Fitting a nanobody to a Trichomonas vaginalis bromodomain

The site on this bromodomain-containing protein from Trichomonas vaginalis poses a problem of mixed chemistry. Its helices present hydrophobic side chains, while the neighboring loops are rich in aspartate. A binder has to cover the greasy surface without stranding polar groups away from water or a partner.

Target sequence: MTLTKFQVDKCAKLIEKLLAKPICLPFIDLVDPDKDGAPDYLQIIKEPMSLHEVQKKLKNNSYSTIDQFVRDVNLIWSNAKEYNGADTLFSHMAMEAKIWFDGKMKQFSNTPEEEWTRKIQRTTQKLLEVLQHPPAELDPSGKLAHHEGEAPK

Starting nanobody: QVQLQESGGGLVQAGGSLRLSCAASGNISSLNYFGWYRQAPGKERELVASIALGDFTFYADSVKGRFTISRDNAKNTVYLQMNSLKPEDTAVYYCAAGEVKSGFVERPLGGENGYWGQGTQVTVSS

Structure prediction before any mutation:
Amino acid sequence: MTLTKFQVDKCAKLIEKLLAKPICLPFIDLVDPDKDGAPDYLQIIKEPMSLHEVQKKLKNNSYSTIDQFVRDVNLIWSNAKEYNGADTLFSHMAMEAKIWFDGKMKQFSNTPEEEWTRKIQRTTQKLLEVLQHPPAELDPSGKLAHHEGEAPK
Amino acid sequence: QVQLQESGGGLVQAGGSLRLSCAASGNISSLNYFGWYRQAPGKERELVASIALGDFTFYADSVKGRFTISRDNAKNTVYLQMNSLKPEDTAVYYCAAGEVKSGFVERPLGGENGYWGQGTQVTVSS
Repeated sequence: MTLTKFQVDKCAKLIEKLLAKPICLPFIDLVDPDKDGAPDYLQIIKEPMSLHEVQKKLKNNSYSTIDQFVRDVNLIWSNAKEYNGADTLFSHMAMEAKIWFDGKMKQFSNTPEEEWTRKIQRTTQKLLEVLQHPPAELDPSGKLAHHEGEAPK
Repeated sequence: QVQLQESGGGLVQAGGSLRLSCAASGNISSLNYFGWYRQAPGKERELVASIALGDFTFYADSVKGRFTISRDNAKNTVYLQMNSLKPEDTAVYYCAAGEVKSGFVERPLGGENGYWGQGTQVTVSS
């Protein structure tokens, strides 16, 4: 079973957003050990991966499950940490990209019905947050503000 | 063809401050990564702080909250403001620079694909 067209389109949009992030510049293409001055790269990194490589695999229908797609994207971040070391700028840039990506995957919708439901849930949550924090001039007594503990998590 | 010239080192008492400068000259139009490294006697060179693509910064845990890296693009100069200095901050501090691009890795930045300054001594007395 391959990914549905809806799933491929959603994954492709996430990759496009990652490609547009300045923090992702180092991760756009595969490391070329000779060109990029890293002759030991392939001795250390067993499964090279890049955003363009994931994008190509999406276009070629190379993923059978969303988990395979997520695994490849996570390889990008873990390879950066493994090769460069945890206490480096590129490792931190990869971590920030990972946090963004993981957050998007928690909200990932497999069907149009799930996406519609999540959109309603997000819009409702935003409305509740606005209602809980009215402008002071419209709520001078604080009676309209809502306690944080009264809402679901 | 890139030259990095450090200045601002010296002797300071614990708790004091210093500001290091790294001026870049030569064929510098592609440089978008700058880092400060330090090496104490008998220790390996370590990354202290770096700035890339104008916006992204990193600080080693040992200096976080005390050191600030910044860049003046008009002067092609990178600064390291070092506050609340401790004796363990004593080291030779090196400026490094390079070009972040697609496929680039940070580890070789200190090798053939990066540029280094001569180093400036910072000594913090108790």

All structures and outcomes here were predicted by computation, and none was tested in an experiment. Numbering runs sequentially along each chain rather than following an antibody scheme. Each variant was built on, and compared with, the best design so far, called the baseline.

The first variant combined G103S and E106Y in CDR3. Gly103 had shared a backbone hydrogen bond with the target's Pro26. Glu106 had lain against target Asn84, Thr88, Leu89 and Phe90, hydrogen bonding to the backbone of the last two and, through its own backbone, to Asn84. The result was a predicted loss. No reliable binding geometry emerged, so new contacts could not be read. Tyrosine may have been unable to replace the carboxylate's bonds, although G103S could also have contributed.

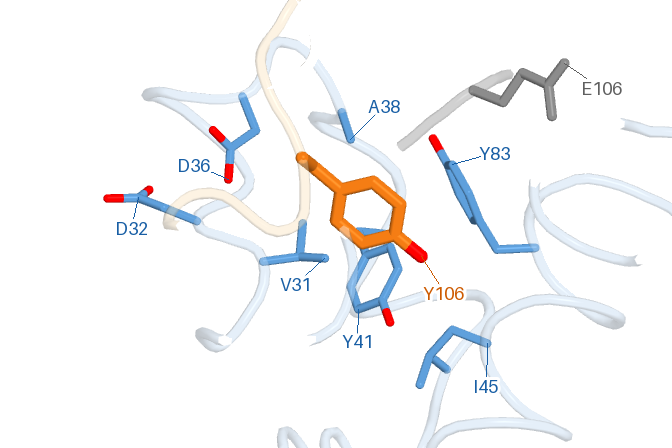
E106Y, with the variant overlaid on the earlier pose near target Val31, Tyr41 and Tyr83, showing the old side chain in gray, the new in orange and target residues in blue. Each close-up shows one of several predicted models, with close polar atoms joined by dashes; a bond that most other predictions lack is treated as absent in the text.

F104M and V105A altered the middle of CDR3, where Phe104 had rested on the target's Phe90 and Val105 on its Val31, Tyr41 and Tyr83. This brought a predicted gain and became the baseline. Met104 still met Phe90, and Ala105 kept only Tyr83. The binder's Glu106 added a hydrogen bond to target Thr88, and its Leu109 reached Phe90. Less bulk may have let the loop settle better.

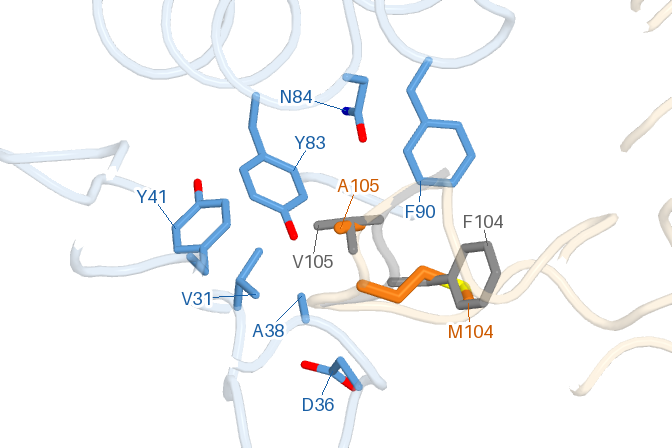
F104M and V105A beside target Val31, Tyr41, Tyr83 and Phe90.

E106S and R107K replaced two charged CDR3 residues. Glu106 had bonded to the target's Asn84 and its Thr88 to Phe90 stretch, while Arg107 had formed a salt bridge with target Asp40 and a hydrogen bond with Tyr83. A large predicted loss followed. The nanobody shifted, and both new residues only grazed the target. Serine probably lacked the reach of glutamate, and lysine, though still positive, did not reproduce arginine's bonds.

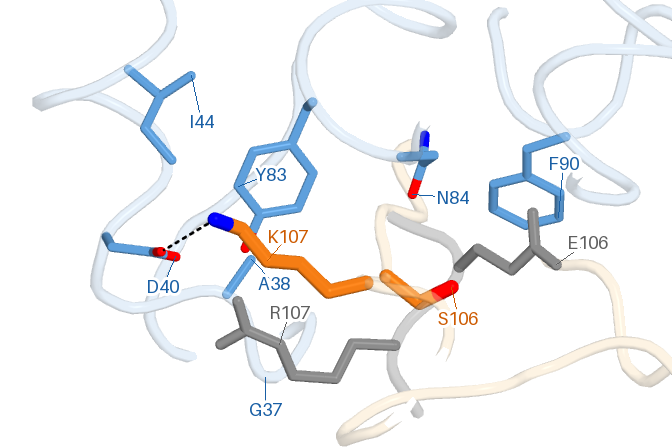
E106S and R107K near target Asp40, Tyr83, Asn84 and Phe90.

Next came K101R and S102L, also in CDR3. Lys101 had only brushed the target's Leu25 and Pro26, whereas Ser102 had hydrogen bonded to its Asp29. The predicted loss was large. Arg101 found a salt bridge to target Asp36 and a bond to the Lys35 backbone, and Leu102 lay against Leu25, Ile28 and Asp29. However, the binder's Glu106 lost its bond to Thr88. The larger side chains may have displaced the loop despite making attractive contacts of their own.

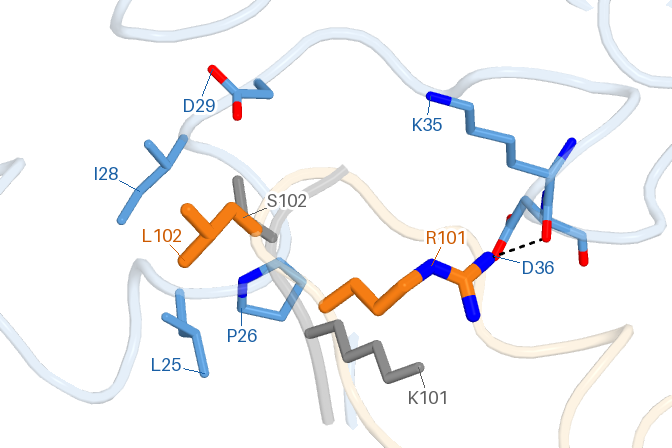
K101R and S102L with target Leu25, Ile28, Asp29, Lys35 and Asp36.

L53P in CDR2 was paired with V100I in CDR3. Leu53 had touched the target's Leu25, and Val100 its Leu25, Pro26 and Phe90. The pair gave a predicted gain and was carried forward. Pro53 now met target Pro22, Ile100 kept valine's partners, and the binder's Ala52 came against target Leu89 and Met93. A compact proline and a slightly larger aliphatic residue plausibly suited this hydrophobic surface, though their contributions could not be separated.

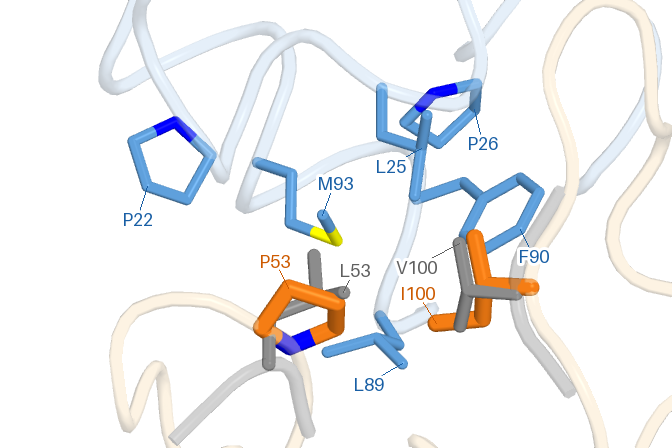
L53P and V100I among target Pro22, Leu25, Pro26, Phe90 and Met93.

F56Y and F58D changed the CDR2 phenylalanines. By now Phe56 lay across the target's Ile23, Leu89, His92, Met93 and Glu96, and Phe58 across its Asp87, Thr88, Leu89 and His92. This variant suffered a large predicted loss. The binder moved, leaving Tyr56 with a glancing contact to target Pro22 and Asp58 in a salt bridge with Lys21. A carboxylate was probably ill-suited to a position bordered by the target's Leu89 and Asp87.

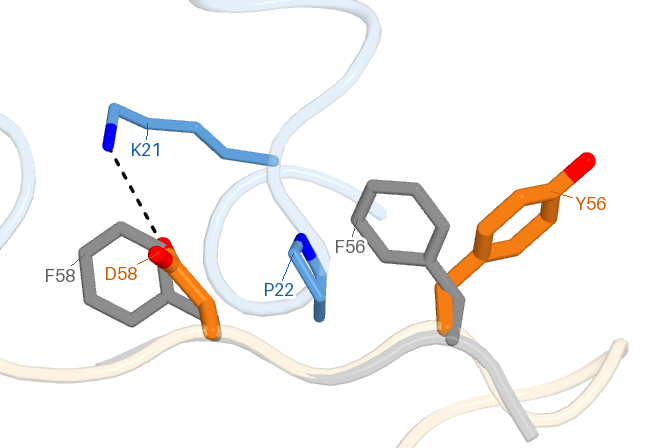
F56Y and F58D near target Lys21 and Pro22, with the old binder overlaid on the new pose.

F58G and G103I touched both CDR2 and CDR3. Phe58 had covered the target's Asp87 to His92 region, and Gly103 had made its backbone bond to target Pro26. The outcome was a large predicted loss, with no trustworthy placement of the binder. Removing the ring could have uncovered Leu89, and a branched side chain could have crowded CDR3, but these remained guesses.

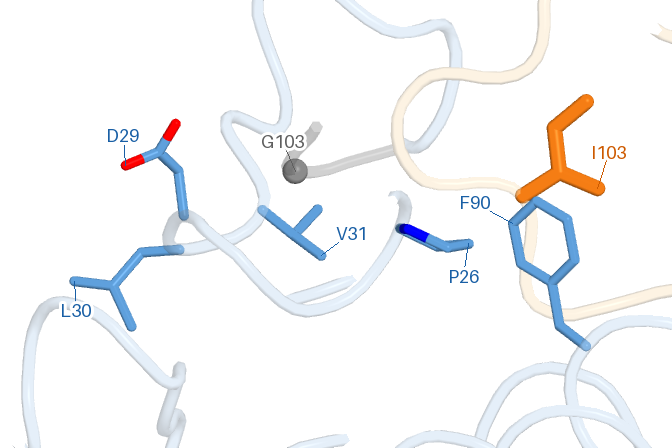
G103I near target Pro26, Asp29, Leu30 and Val31, with the variant overlaid on the earlier pose.

S102P and G103D replaced adjacent CDR3 residues that had hydrogen bonded to the target's Asp29 and Pro26, respectively. The prediction was essentially unchanged, and the baseline stayed. Pro102 touched target Leu25, Ile28 and Asp29, keeping a backbone bond to the last. Asp103 bonded to the target's Asp32 backbone and paired with Lys35, but sat close to the negative charges of Asp32 and Asp36. Attraction and repulsion may have cancelled. Glycine was evidently not indispensable here.

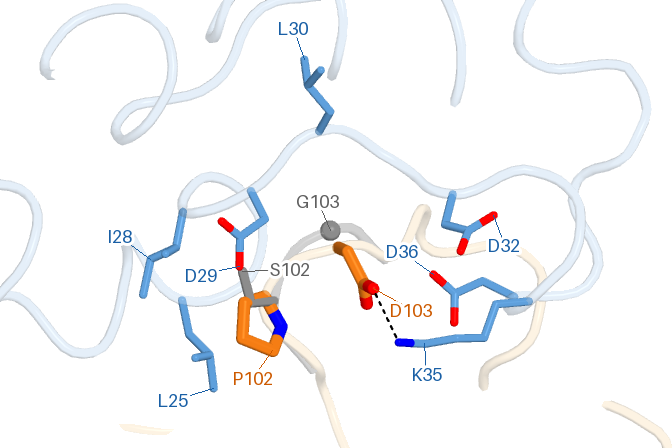
S102P and G103D beside target Leu25, Asp29, Asp32, Lys35 and Asp36.

M104F and A105V restored the starting residues at these CDR3 positions. In the baseline, Met104 only skimmed the target's Pro26, Asp36 and Phe90, and Ala105 touched its Tyr83. The reversal produced a large predicted loss. Phe104 made equally faint contact, while Val105 reached target Val31, Ala38, Tyr41 and Tyr83. Meanwhile the binder's Phe58 lost Thr88 and Leu89, suggesting that extra bulk in CDR3 compromised the fit of CDR2.

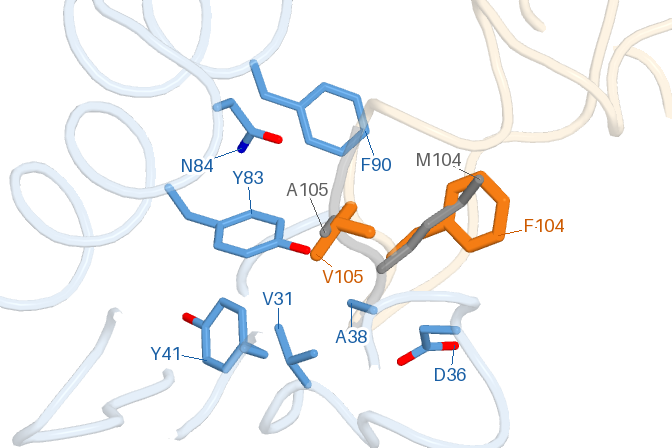
M104F and A105V with target Val31, Ala38, Tyr41, Tyr83 and Phe90.

P53Y and F58Y put tyrosines into CDR2, where Pro53 had met the target's Pro22 and Phe58 its Asp87 to His92 region. Together they led to a predicted loss. Tyr53 touched target Pro22 and Leu25, and Tyr58 kept the old contacts while adding a hydrogen bond to the Asp87 backbone. The binder's Ala52, however, left Leu89 and Met93, so the added bulk may have propped the loop away.

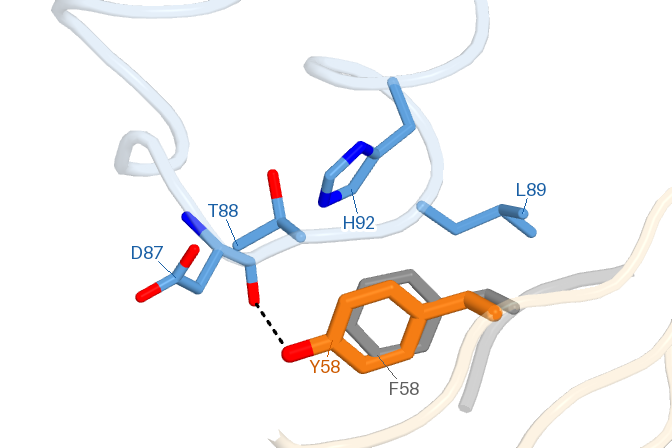
F58Y against target Asp87, Thr88, Leu89 and His92.

S50L and G54R enlarged CDR2 residues that had made only marginal contact, Ser50 with the target's Leu89 and Gly54 with its Pro22. A large loss was predicted. Each new side chain pressed more fully against that same partner, but the binder's Ala52 lost Leu89 and Met93, and its Phe56 lost Leu89. Filling these apparent gaps seemed to displace better contacts.

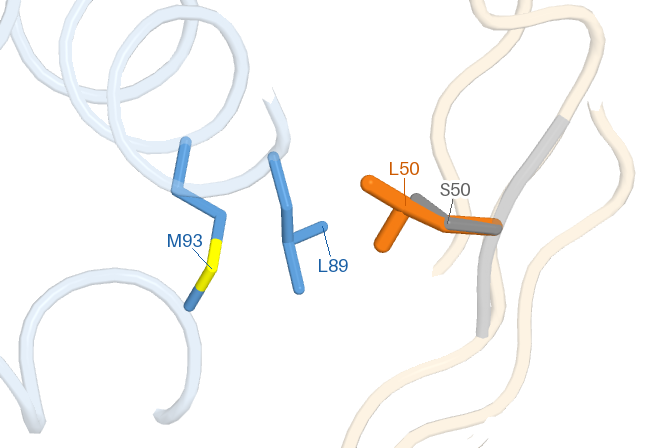
S50L near target Leu89 and Met93, with the old binder overlaid on the new pose.

In CDR3, K101P and P108D replaced a lysine that skimmed the target's Leu25 and Pro26 and a proline that rested on its Gly37. This came out as a predicted loss. Pro101 remained peripheral, Asp108 hardly reached target Asp36 and Gly37, and the binder's Ser102 lost its bond to the Asp29 backbone. An acid beside an acidic loop may have been unfavorable, as may moving a proline within CDR3.

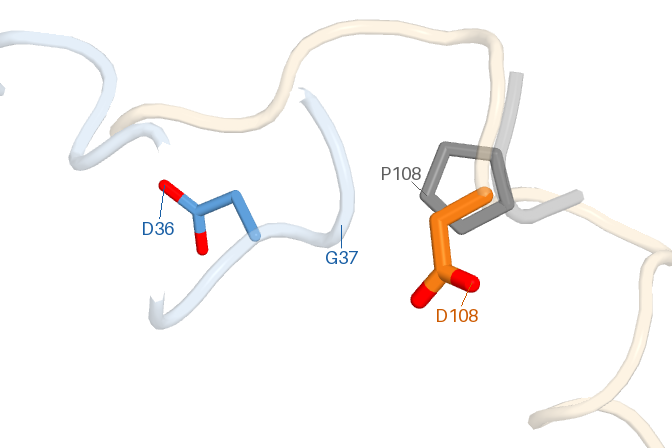
P108D beside target Asp36 and Gly37.

F58Y in CDR2 was then combined with L109F in CDR3. Phe58 had contacted the target's Asp87, Thr88, Leu89 and His92, and Leu109 its Phe90. The variant registered a predicted loss. Tyr58 hydrogen bonded to Asp87 and His92 but stayed packed only against His92, while Phe109 left Phe90 and just brushed Leu89. The new polar bonds apparently did not repay the lost hydrophobic contact.

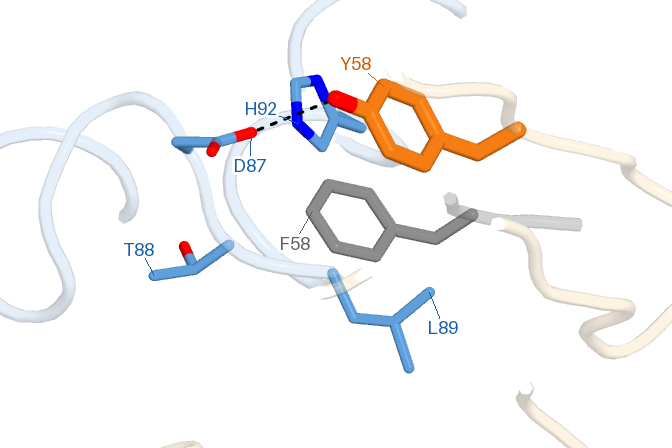
F58Y with target Asp87, Thr88, Leu89 and His92.

S50N and G54F revisited the CDR2 residues lying lightly against the target's Leu89 and Pro22. The calculation indicated a loss. Asn50 contacted Leu89 and Phe54 contacted Pro22, but the binder's Pro53 gave up Pro22 and its Ala52 gave up Met93. As with the leucine and arginine pair, larger residues appeared to compete with their neighbors.

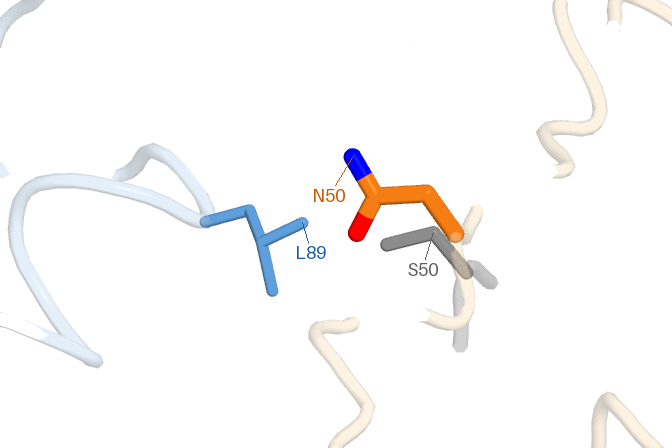
S50N next to target Leu89.

F56V and F58I exchanged the CDR2 rings for branched aliphatic side chains. Phe56 had spanned the target's Ile23 and its Leu89 to Glu96 face, and Phe58 its Asp87 to His92 region. There was no appreciable predicted change, so the baseline stood. Val56 retained only Ile23, and Ile58 met His92 and Met93. The binder's Ile100 and Met104 gained contact with target Met93 and Phe90, respectively, perhaps compensating. Hydrophobic character seemed to matter more than aromaticity.

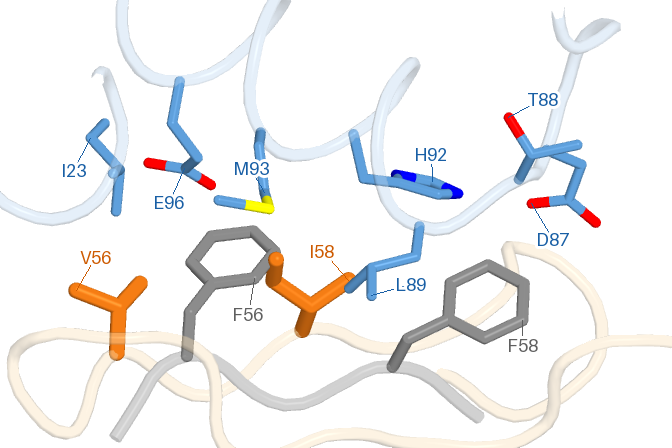
F56V and F58I among target Ile23, Leu89, His92, Met93 and Glu96.

Y33F in CDR1 and S102A in CDR3 each removed a hydroxyl. Tyr33 had touched the target's Leu89, and Ser102 had lain against its Ile28 and Asp29, hydrogen bonding to the latter. A predicted gain made this the baseline. Phe33 and Ala102 kept the packing, but the bonds to Asp29 disappeared, as did the bond from the binder's Glu106 to target Thr88. Backbone bonds appeared from binder Met104 to target Pro26 and from framework Asp61 to target Asp87, despite the aspartates' like charges. The hydroxyls may have cost more to bury than they returned, though the contacts did not clearly explain the gain.

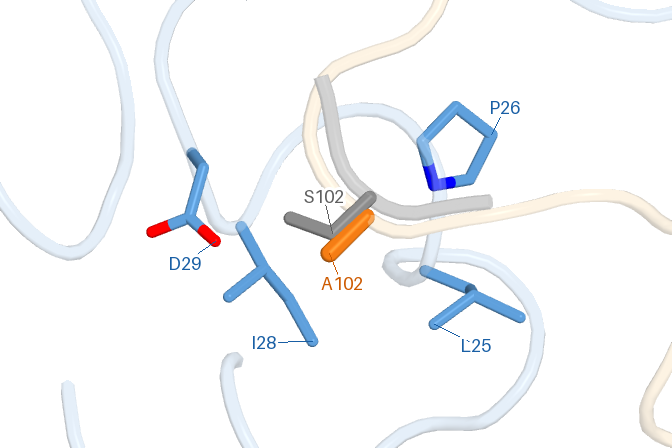
S102A near target Leu25, Pro26, Ile28 and Asp29.

That variant was the best overall, carrying Y33F, L53P, V100I, S102A, F104M and V105A. It showed a large predicted gain over the start, with a confidently modelled interface.

Final nanobody: QVQLQESGGGLVQAGGSLRLSCAASGNISSLNFFGWYRQAPGKERELVASIAPGDFTFYADSVKGRFTISRDNAKNTVYLQMNSLKPEDTAVYYCAAGEIKAGMAERPLGGENGYWGQGTQVTVSS

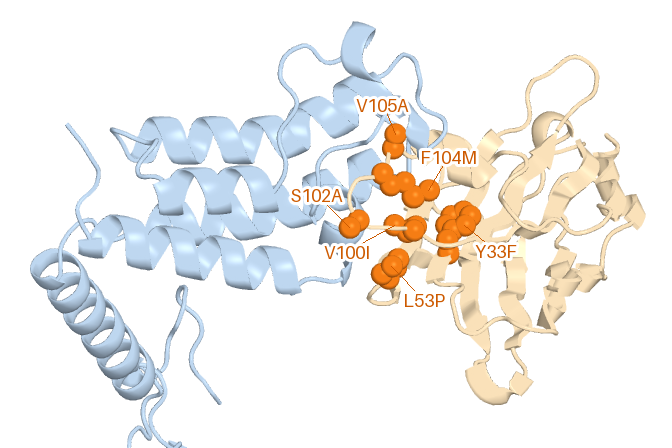
The final complex, with the target in pale blue, the binder in pale orange and side chains that differ from the start as orange spheres.

The predictions favored hydrophobic cover for the target's Pro22 to Pro26 patch and its Leu89, Phe90 and Met93. The binder supplied this with Phe33, Ala52, Pro53, Phe56, Phe58, Ile100, Met104 and Leu109, although valine and isoleucine together were tolerated at 56 and 58. The favored polar anchors were Glu106, bonded to the target backbone at Leu89 and Phe90, and Arg107, paired with target Asp40 and Tyr83. Compact residues were preferred at binder positions 50, 54, 102 and 105, with glycine a reasonable choice at 103.

The predictions weighed against enlarging those compact positions, replacing the anchors, putting aspartate, glycine or tyrosine at 58, or placing an acid at 108. Because substitutions came in pairs, each single-position preference remains an inference. Across the variants, a new contact was no guarantee of a predicted gain, particularly when neighboring residues lost theirs.